# Designing a minibinder against an acyl dehydratase

A tryptophan in a short helical stretch is the landmark of this site on an acyl dehydratase from Actinomycetes. Nearby loops carry prolines and phenylalanines, with arginines and lysines around them.

Target sequence: MRVFTSPDQLEDAVGADLGASDWLPITQERIDRFADATDDHQWIHVDPERAKAGPFGAPIAHGYLTAALLPALMRQIYRVEARMAVNYGLNKLRFPAPVRVGSSVRAVVRLVEVTKVADAVQVVSTATVEIRGETKPAVVAEVVGRFYL

Starting binder, 93 residues: SENYSEEELIEIVREKAEKFGESGIRRFALRIVDEELDGKSEAVRIAILRRLIAFLDAMLESGDYDQALQTYPEEVIAENLVALAEKDAAAAQ

A model of the two together, with the target as the first chain:
Amino acid sequence: MRVFTSPDQLEDAVGADLGASDWLPITQERIDRFADATDDHQWIHVDPERAKAGPFGAPIAHGYLTAALLPALMRQIYRVEARMAVNYGLNKLRFPAPVRVGSSVRAVVRLVEVTKVADAVQVVSTATVEIRGETKPAVVAEVVGRFYL
Amino acid sequence: SENYSEEELIEIVREKAEKFGESGIRRFALRIVDEELDGKSEAVRIAILRRLIAFLDAMLESGDYDQALQTYPEEVIAENLVALAEKDAAAAQ
């Protein structure tokens, strides 16, 4: 895990691959809880019998579930020591491939841009959620964070 | 379905696909029949058609078109369906 304590350290790391998180298994329980939280109980996510006959052969995670994992996975990769950190959003989000129940995912992060904005440092990163054993990722994202050091 | 020839399975697919009218599901089903069977073994072609029938049945059971086909591009869904069929054919041998 990389730890940044100053804006200069962040600026010096622009273009760097910051590494990958550990693999996280995607369970049916996790998907069901996300479905409850988001009111999205489409059968492709929560009905194993129908999903087995469906286009993916198993239940799949919501695309937004896999995106929502990014903060937790990215915290395994790097930290910025700051008084406050703000998830400022995403410039880009795509879901190239589905994640089946029982698959494992991880995040891979590259630092793309660091700028000063008012009293914060804005950090733009590419984040990819990989699926173990597959070449197409579950998520391709450009994540924007603001850190008040 | 167990005793159906490939030609009979194609007819079943076409009949079920027509129940969706002019929809992405109908287009997807016909694309599989027209574009994904060539170059496959007979066992794989039959497995593709059986998987496609199961898919169409699952969609019919849900009522109006399920949002599943809208979640991923049809190409991704087709690749997944063909891969499942290839595993089915291999397991039957």

All structures and outcomes here come from computation, and none is measured. Each trial alters the template, meaning the best binder so far, and only a predicted improvement replaces it. Changed residues always belong to the binder.

## Trial 1: Leu81 to Glu, Leu84 to Phe

In helix 5, Leu81 grazes the target's Pro55, while Leu84 rests on its Phe56 and Gly57. Would these changes hurt the binder's grip?

Result: Yes, predicted binding weakens. The variant has no reliable pose to inspect. Either charge or added bulk may be unwelcome beside this largely nonpolar loop.

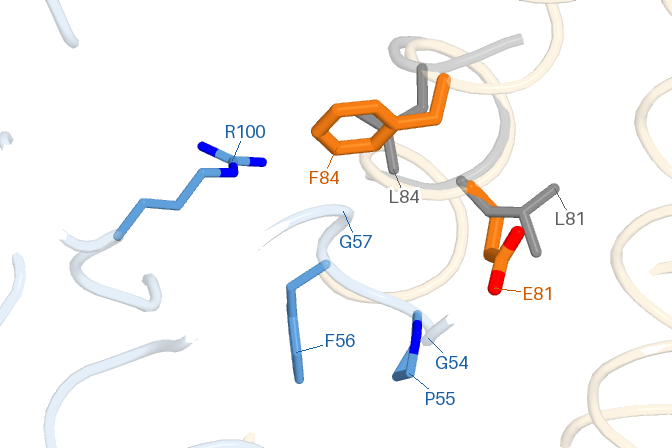
Leu81 to Glu and Leu84 to Phe near target Pro55, Phe56 and Gly57, with old side chains gray, new ones orange and target residues blue. Only one of the repeated predictions is pictured each time, with dashes for its possible hydrogen bonds; the text goes by what most predictions agree on, which may be fewer bonds.

## Trial 2: Glu61 to Asp, Leu81 to Gly

Glu61, in helix 3, has no consistent partner, and Leu81 brushes target Pro55. Do these changes make the binder stickier?

Result: No, it is predicted to be less sticky. Its placement is uncertain. Both replacements favor helices less than the originals, which may contribute.

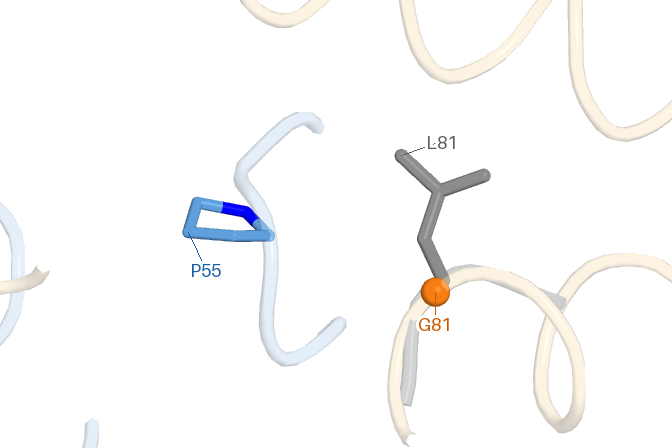
Leu81 to Gly beside target Pro55.

## Trial 3: Tyr72 to Phe, Leu84 to Ile

Tyr72 reaches from a loop to target Ile60, Phe95, Ala97 and Pro98, and Leu84 covers target Phe56 and Gly57. Would the variant bind better or worse?

Result: Neither; the prediction is about the same. Both swaps roughly preserve size, but without a dependable pose, their contacts are unknown.

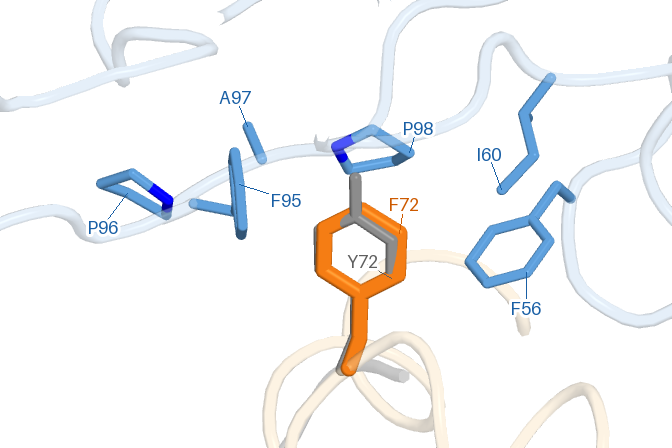
Tyr72 to Phe among target Ile60, Phe95, Ala97 and Pro98.

## Trial 4: Ala68 to Ile

Ala68, in helix 4, only just reaches target Ile44. Does the variant retain less affinity?

Result: No, it is predicted to hold more, and becomes the template. Ile68 meets target Trp43, Ile44, Pro55 and Phe56, apparently filling a hydrophobic space that alanine leaves open.

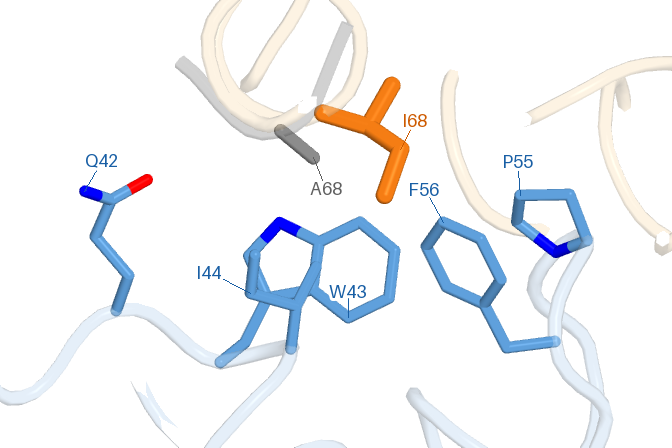
Ala68 to Ile with target Trp43, Ile44, Pro55 and Phe56.

## Trial 5: Ala58 to Val, Ser62 to Val

From helix 3, Ala58 skims target Ala53 and Ser62 skims target Arg50. Would two valines hurt the grip?

Result: No, predicted binding improves, and both are kept. Each lies against target Trp43 and Arg50, and binder Glu61 gains a salt bridge to that arginine, although binder Ile68 and Tyr72 lose some contacts. Covering the tryptophan ring and the arginine's hydrocarbon stem probably helps, but the credit cannot be divided.

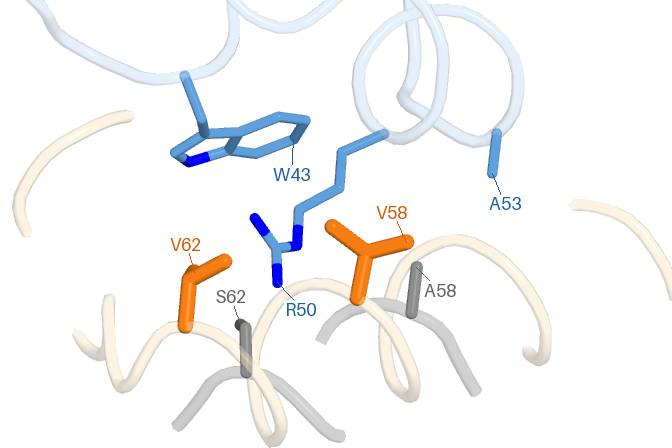
Ala58 to Val and Ser62 to Val near target Trp43, Arg50 and Ala53.

## Trial 6: Ile32 to Phe

Ile32, in helix 2, has no regular contact with the target. Does phenylalanine make the binder stickier?

Result: No, it is modelled as about equally sticky. Phe32 also stays clear of the target, and contacts elsewhere shift only a little.

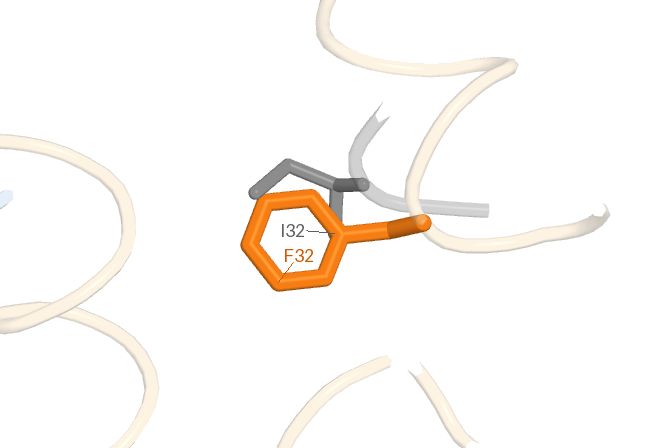
Ile32 to Phe, with no target residue close enough to draw.

## Trial 7: Phe20 to Leu, Gln67 to Lys

Phe20, in helix 1, is away from the interface, while Gln67, in helix 4, leans on target Gln42. Would the variant bind better or worse?

Result: Better in the prediction, so both carry forward. Leu20 stays away and Lys67 keeps the same partner. Binder Ile68 regains target Trp43, and binder Tyr72 trades target Ile60 for Phe95. These shifts do not clearly explain the gain.

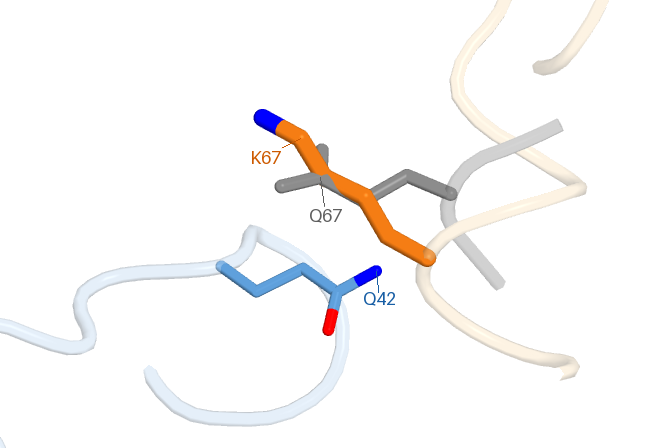
Gln67 to Lys beside target Gln42.

## Trial 8: Phe55 to Ile

The binder's Phe55, in helix 3, touches target Trp43 and Pro55, with a backbone hydrogen bond to target Ala53. Does the variant retain less affinity?

Result: Yes, computed affinity falls. Ile55 touches target Gly54 and Pro55, but loses the tryptophan and the hydrogen bond. Binder Leu81 also lets go of target Pro55. The aromatic ring seems to span a gap that isoleucine cannot.

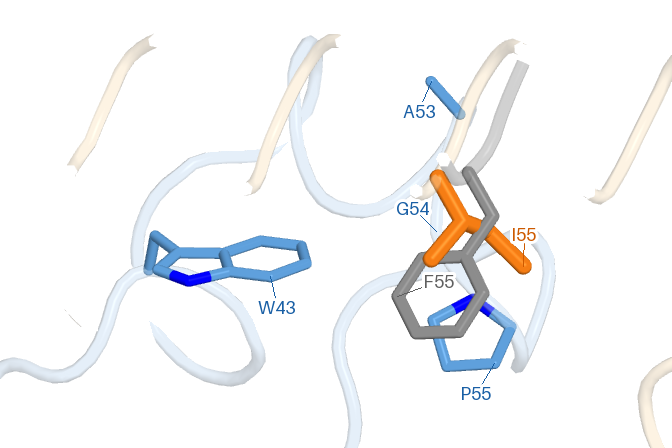
Binder Phe55 to Ile near target Trp43, Ala53, Gly54 and Pro55.

## Trial 9: Asn80 to Ile

Asn80, in helix 5, sits against target Phe56 and Pro98 and hydrogen bonds to target Arg100. Would isoleucine hurt the grip?

Result: Yes, predicted binding weakens sharply. Ile80 keeps the nonpolar contacts but cannot form that hydrogen bond. Binder Leu81 also loses its backbone bond to target Pro55, and binder Phe55 leaves target Trp43. The asparagine's amide may help position the whole interface.

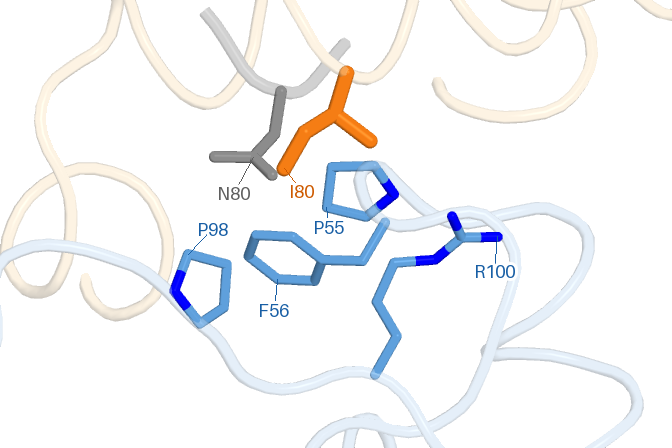
Asn80 to Ile with target Phe56, Pro98 and Arg100.

## Trial 10: Val58 to Ala, Leu84 to Phe

Val58 contacts target Trp43 and Arg50, and Leu84 contacts target Phe56 and Gly57. Do these changes make the binder stickier?

Result: No, it is predicted to be far less sticky, and no trustworthy pose emerges. Alanine may uncover the tryptophan, or phenylalanine may crowd the loop. Phe84 also features in trial 1, but neither trial isolates it.

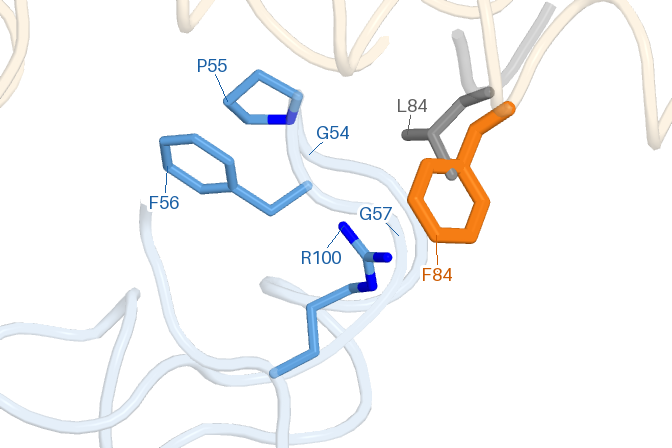
Leu84 to Phe near target Pro55, Phe56 and Gly57.

## Trial 11: Val62 to Ile

Val62 lies against target Trp43 and Arg50. Would isoleucine bind better or worse?

Result: Neither; predicted binding is similar, and valine stays. Ile62 has the same partners, suggesting that the extra carbon fits but adds little.

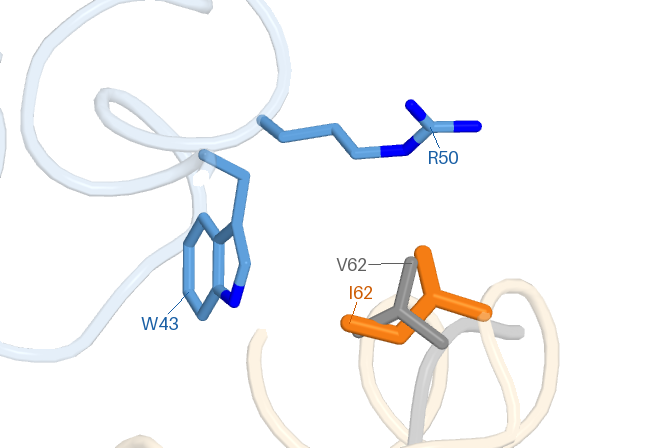
Val62 to Ile beside target Trp43 and Arg50.

## Trial 12: Asp64 to Asn

Asp64, in a loop, hydrogen bonds to target Trp43. Does the variant retain less affinity?

Result: No, it is expected to retain about the same. Asn64 makes no lasting contact, so this bond seems dispensable, perhaps because water can replace it.

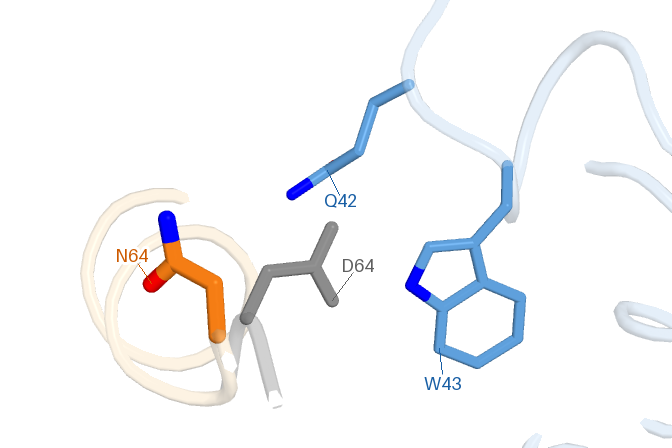
Asp64 to Asn near target Gln42 and Trp43.

## Trial 13: Asp64 to Asn, Asn80 to Leu

Asp64 hydrogen bonds to target Trp43, and Asn80 to target Arg100. Would changing both hurt the grip?

Result: Yes, predicted binding is far weaker. Leu80 touches target Phe56 and Pro98 but cannot bond to Arg100, and binder Glu79 loses its salt bridge to target Lys136. Since Asn64 alone makes little difference, Leu80 is the likely cause, echoing Ile80.

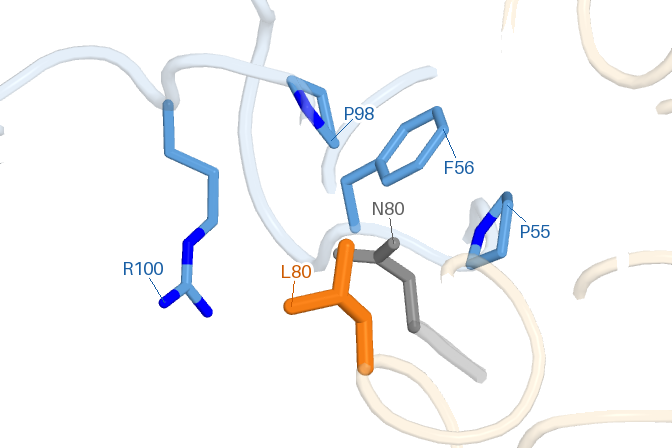
Asn80 to Leu with target Phe56, Pro98 and Arg100.

## Trial 14: Ile25 to Met, Leu69 to Phe

Neither Ile25, in helix 2, nor Leu69, in helix 4, consistently touches the target. Do these changes make the binder stickier?

Result: Yes, it is modelled as stickier, and both join the template. Neither new residue engages the target. Binder Tyr72 trades target Phe95 for Ile60, and binder Ile68 leaves target Trp43. The contacts do not explain the gain; altered packing within the binder is one possibility.

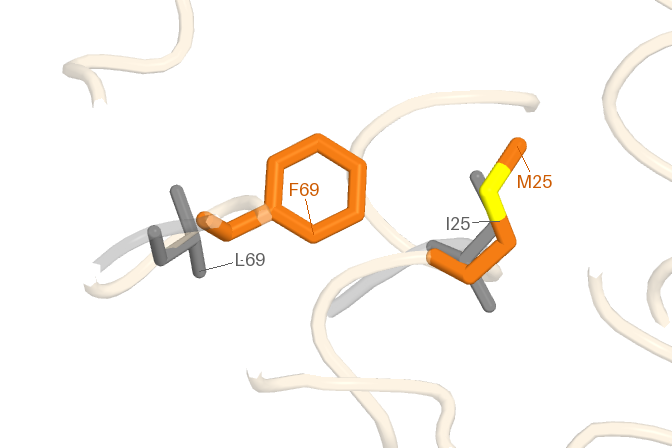
Ile25 to Met and Leu69 to Phe, with no target residue close enough to draw.

## Trial 15: Arg51 to Tyr, Lys67 to Ala

Arg51, in helix 3, hydrogen bonds to the backbone of target Lys52, while Lys67 rests on target Gln42. Would the variant bind better or worse?

Result: Far worse in the prediction. Tyr51 finds no partner, and Ala67 meets target Gln42 through a backbone hydrogen bond. Losing the arginine's bond, the lysine's packing or their positive charges could be responsible.

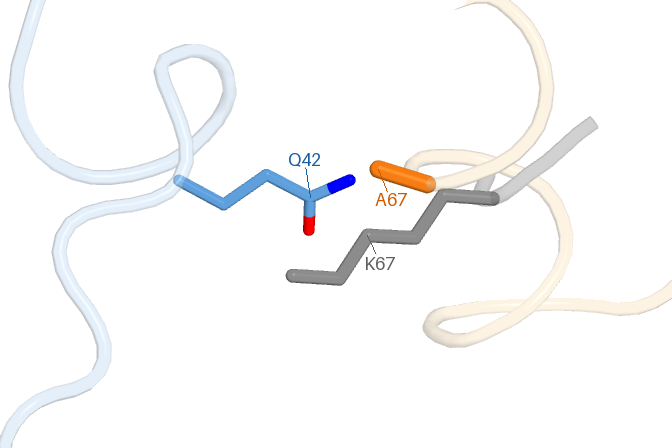
Lys67 to Ala beside target Gln42.

## Trial 16: Met59 to Ile, Ile77 to Phe

Met59, in helix 3, touches target Trp43, and Ile77, in helix 5, touches target Pro55. Does the variant retain less affinity?

Result: No, computed affinity is about level, so the template stands. Ile59 keeps the tryptophan, and Phe77 reaches target Phe56 as well as Pro55. Contacts elsewhere come and go, suggesting that one hydrophobic arrangement substitutes for another.

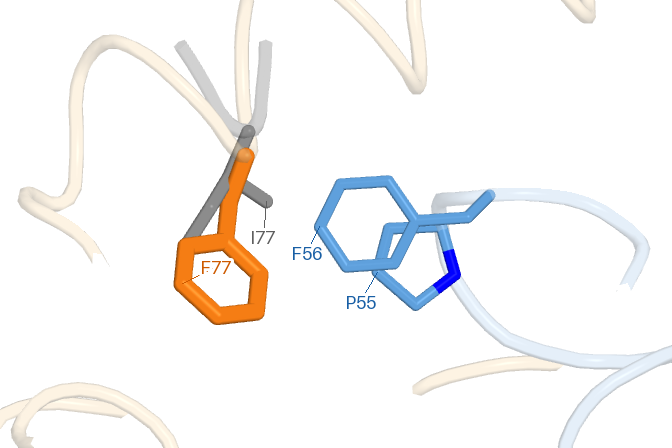
Ile77 to Phe near target Pro55 and Phe56.

## Trial 17: Phe55 to Gln, Ile77 to Glu

Binder Phe55 and Ile77 both contact target Pro55, and the phenylalanine also reaches target Trp43. Would these changes hurt the grip?

Result: Yes, predicted binding drops steeply. Gln55 touches target Gly54 and Pro55, Glu77 lies by target Phe56, and both Gln55 and binder Val62 miss the tryptophan. Polar groups probably shed water here without finding compensating partners, though either change could dominate.

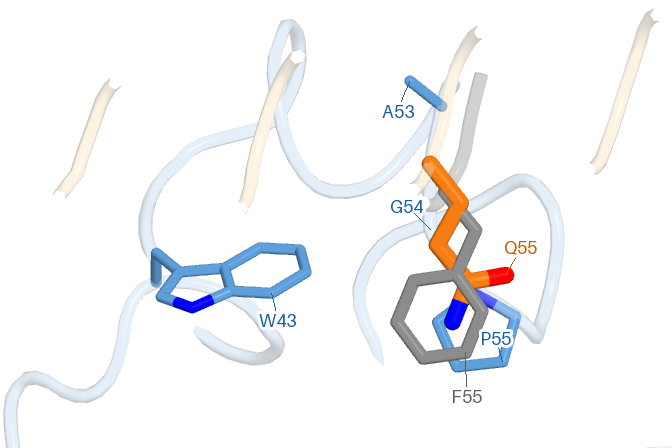
Binder Phe55 to Gln near target Trp43, Gly54 and Pro55.

## Trial 18: Arg51 to Leu, Glu61 to Asp

Arg51 bonds to the backbone of target Lys52, and Glu61 forms a salt bridge with target Arg50. Do these changes make the binder stickier?

Result: No, it is predicted to be far less sticky, with an unresolved pose. Leucine cannot make the arginine's bond, and aspartate may be too short for the bridge. Their effects cannot be separated.

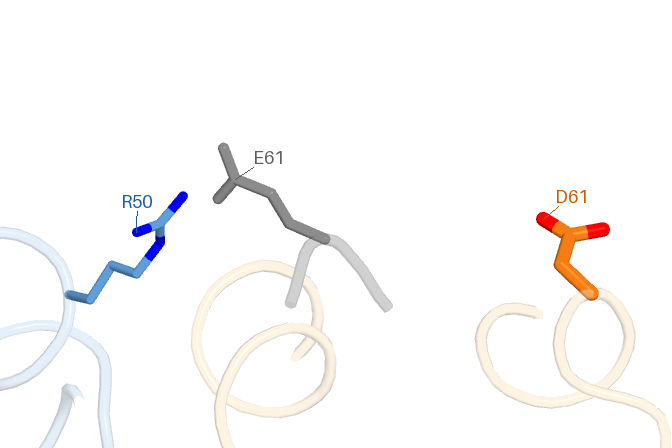
Glu61 to Asp near target Arg50, with the variant laid onto the template's pose.

## What this target wants from a binder

The best design comes from trial 14 and carries Leu20, Met25, Val58, Val62, Lys67, Ile68 and Phe69. It is predicted to bind far better than the start, with a confidently modelled interface.

Final binder: SENYSEEELIEIVREKAEKLGESGMRRFALRIVDEELDGKSEAVRIAILRRLIAFLDVMLEVGDYDKIFQTYPEEVIAENLVALAEKDAAAAQ

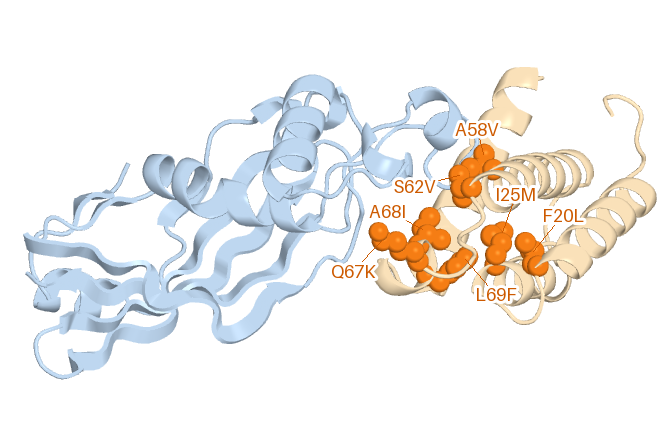
The final complex, with the target pale blue, the binder pale orange and side chains that differ from the start as orange spheres.

The predictions favor hydrophobic cover for the target's Trp43, Ile44 and Pro55. On the binder, that means an aromatic ring at 55, isoleucine rather than alanine at 68, and compact branched side chains at 58 and 62. Positions 59 and 77 tolerate the hydrophobic swaps tried together. Binder Leu81 and Leu84 line the target loop from Pro55 to Gly57, while binder Tyr72 covers target Ile60 and Pro98.

Among polar contacts, the predictions most clearly favor binder Asn80 bonding to target Arg100. They also support keeping binder Arg51 by target Lys52, Glu61 by target Arg50 and Lys67 by target Gln42, although these are changed only in pairs. The bridge from binder Glu79 to target Lys136 is present but never directly tested.

The predictions argue against a hydrophobic side chain at binder position 80 and against losing the ring at 55. Less certainly, they disfavor acidic residues at 77 or 81, glycine at 81 and phenylalanine at 84.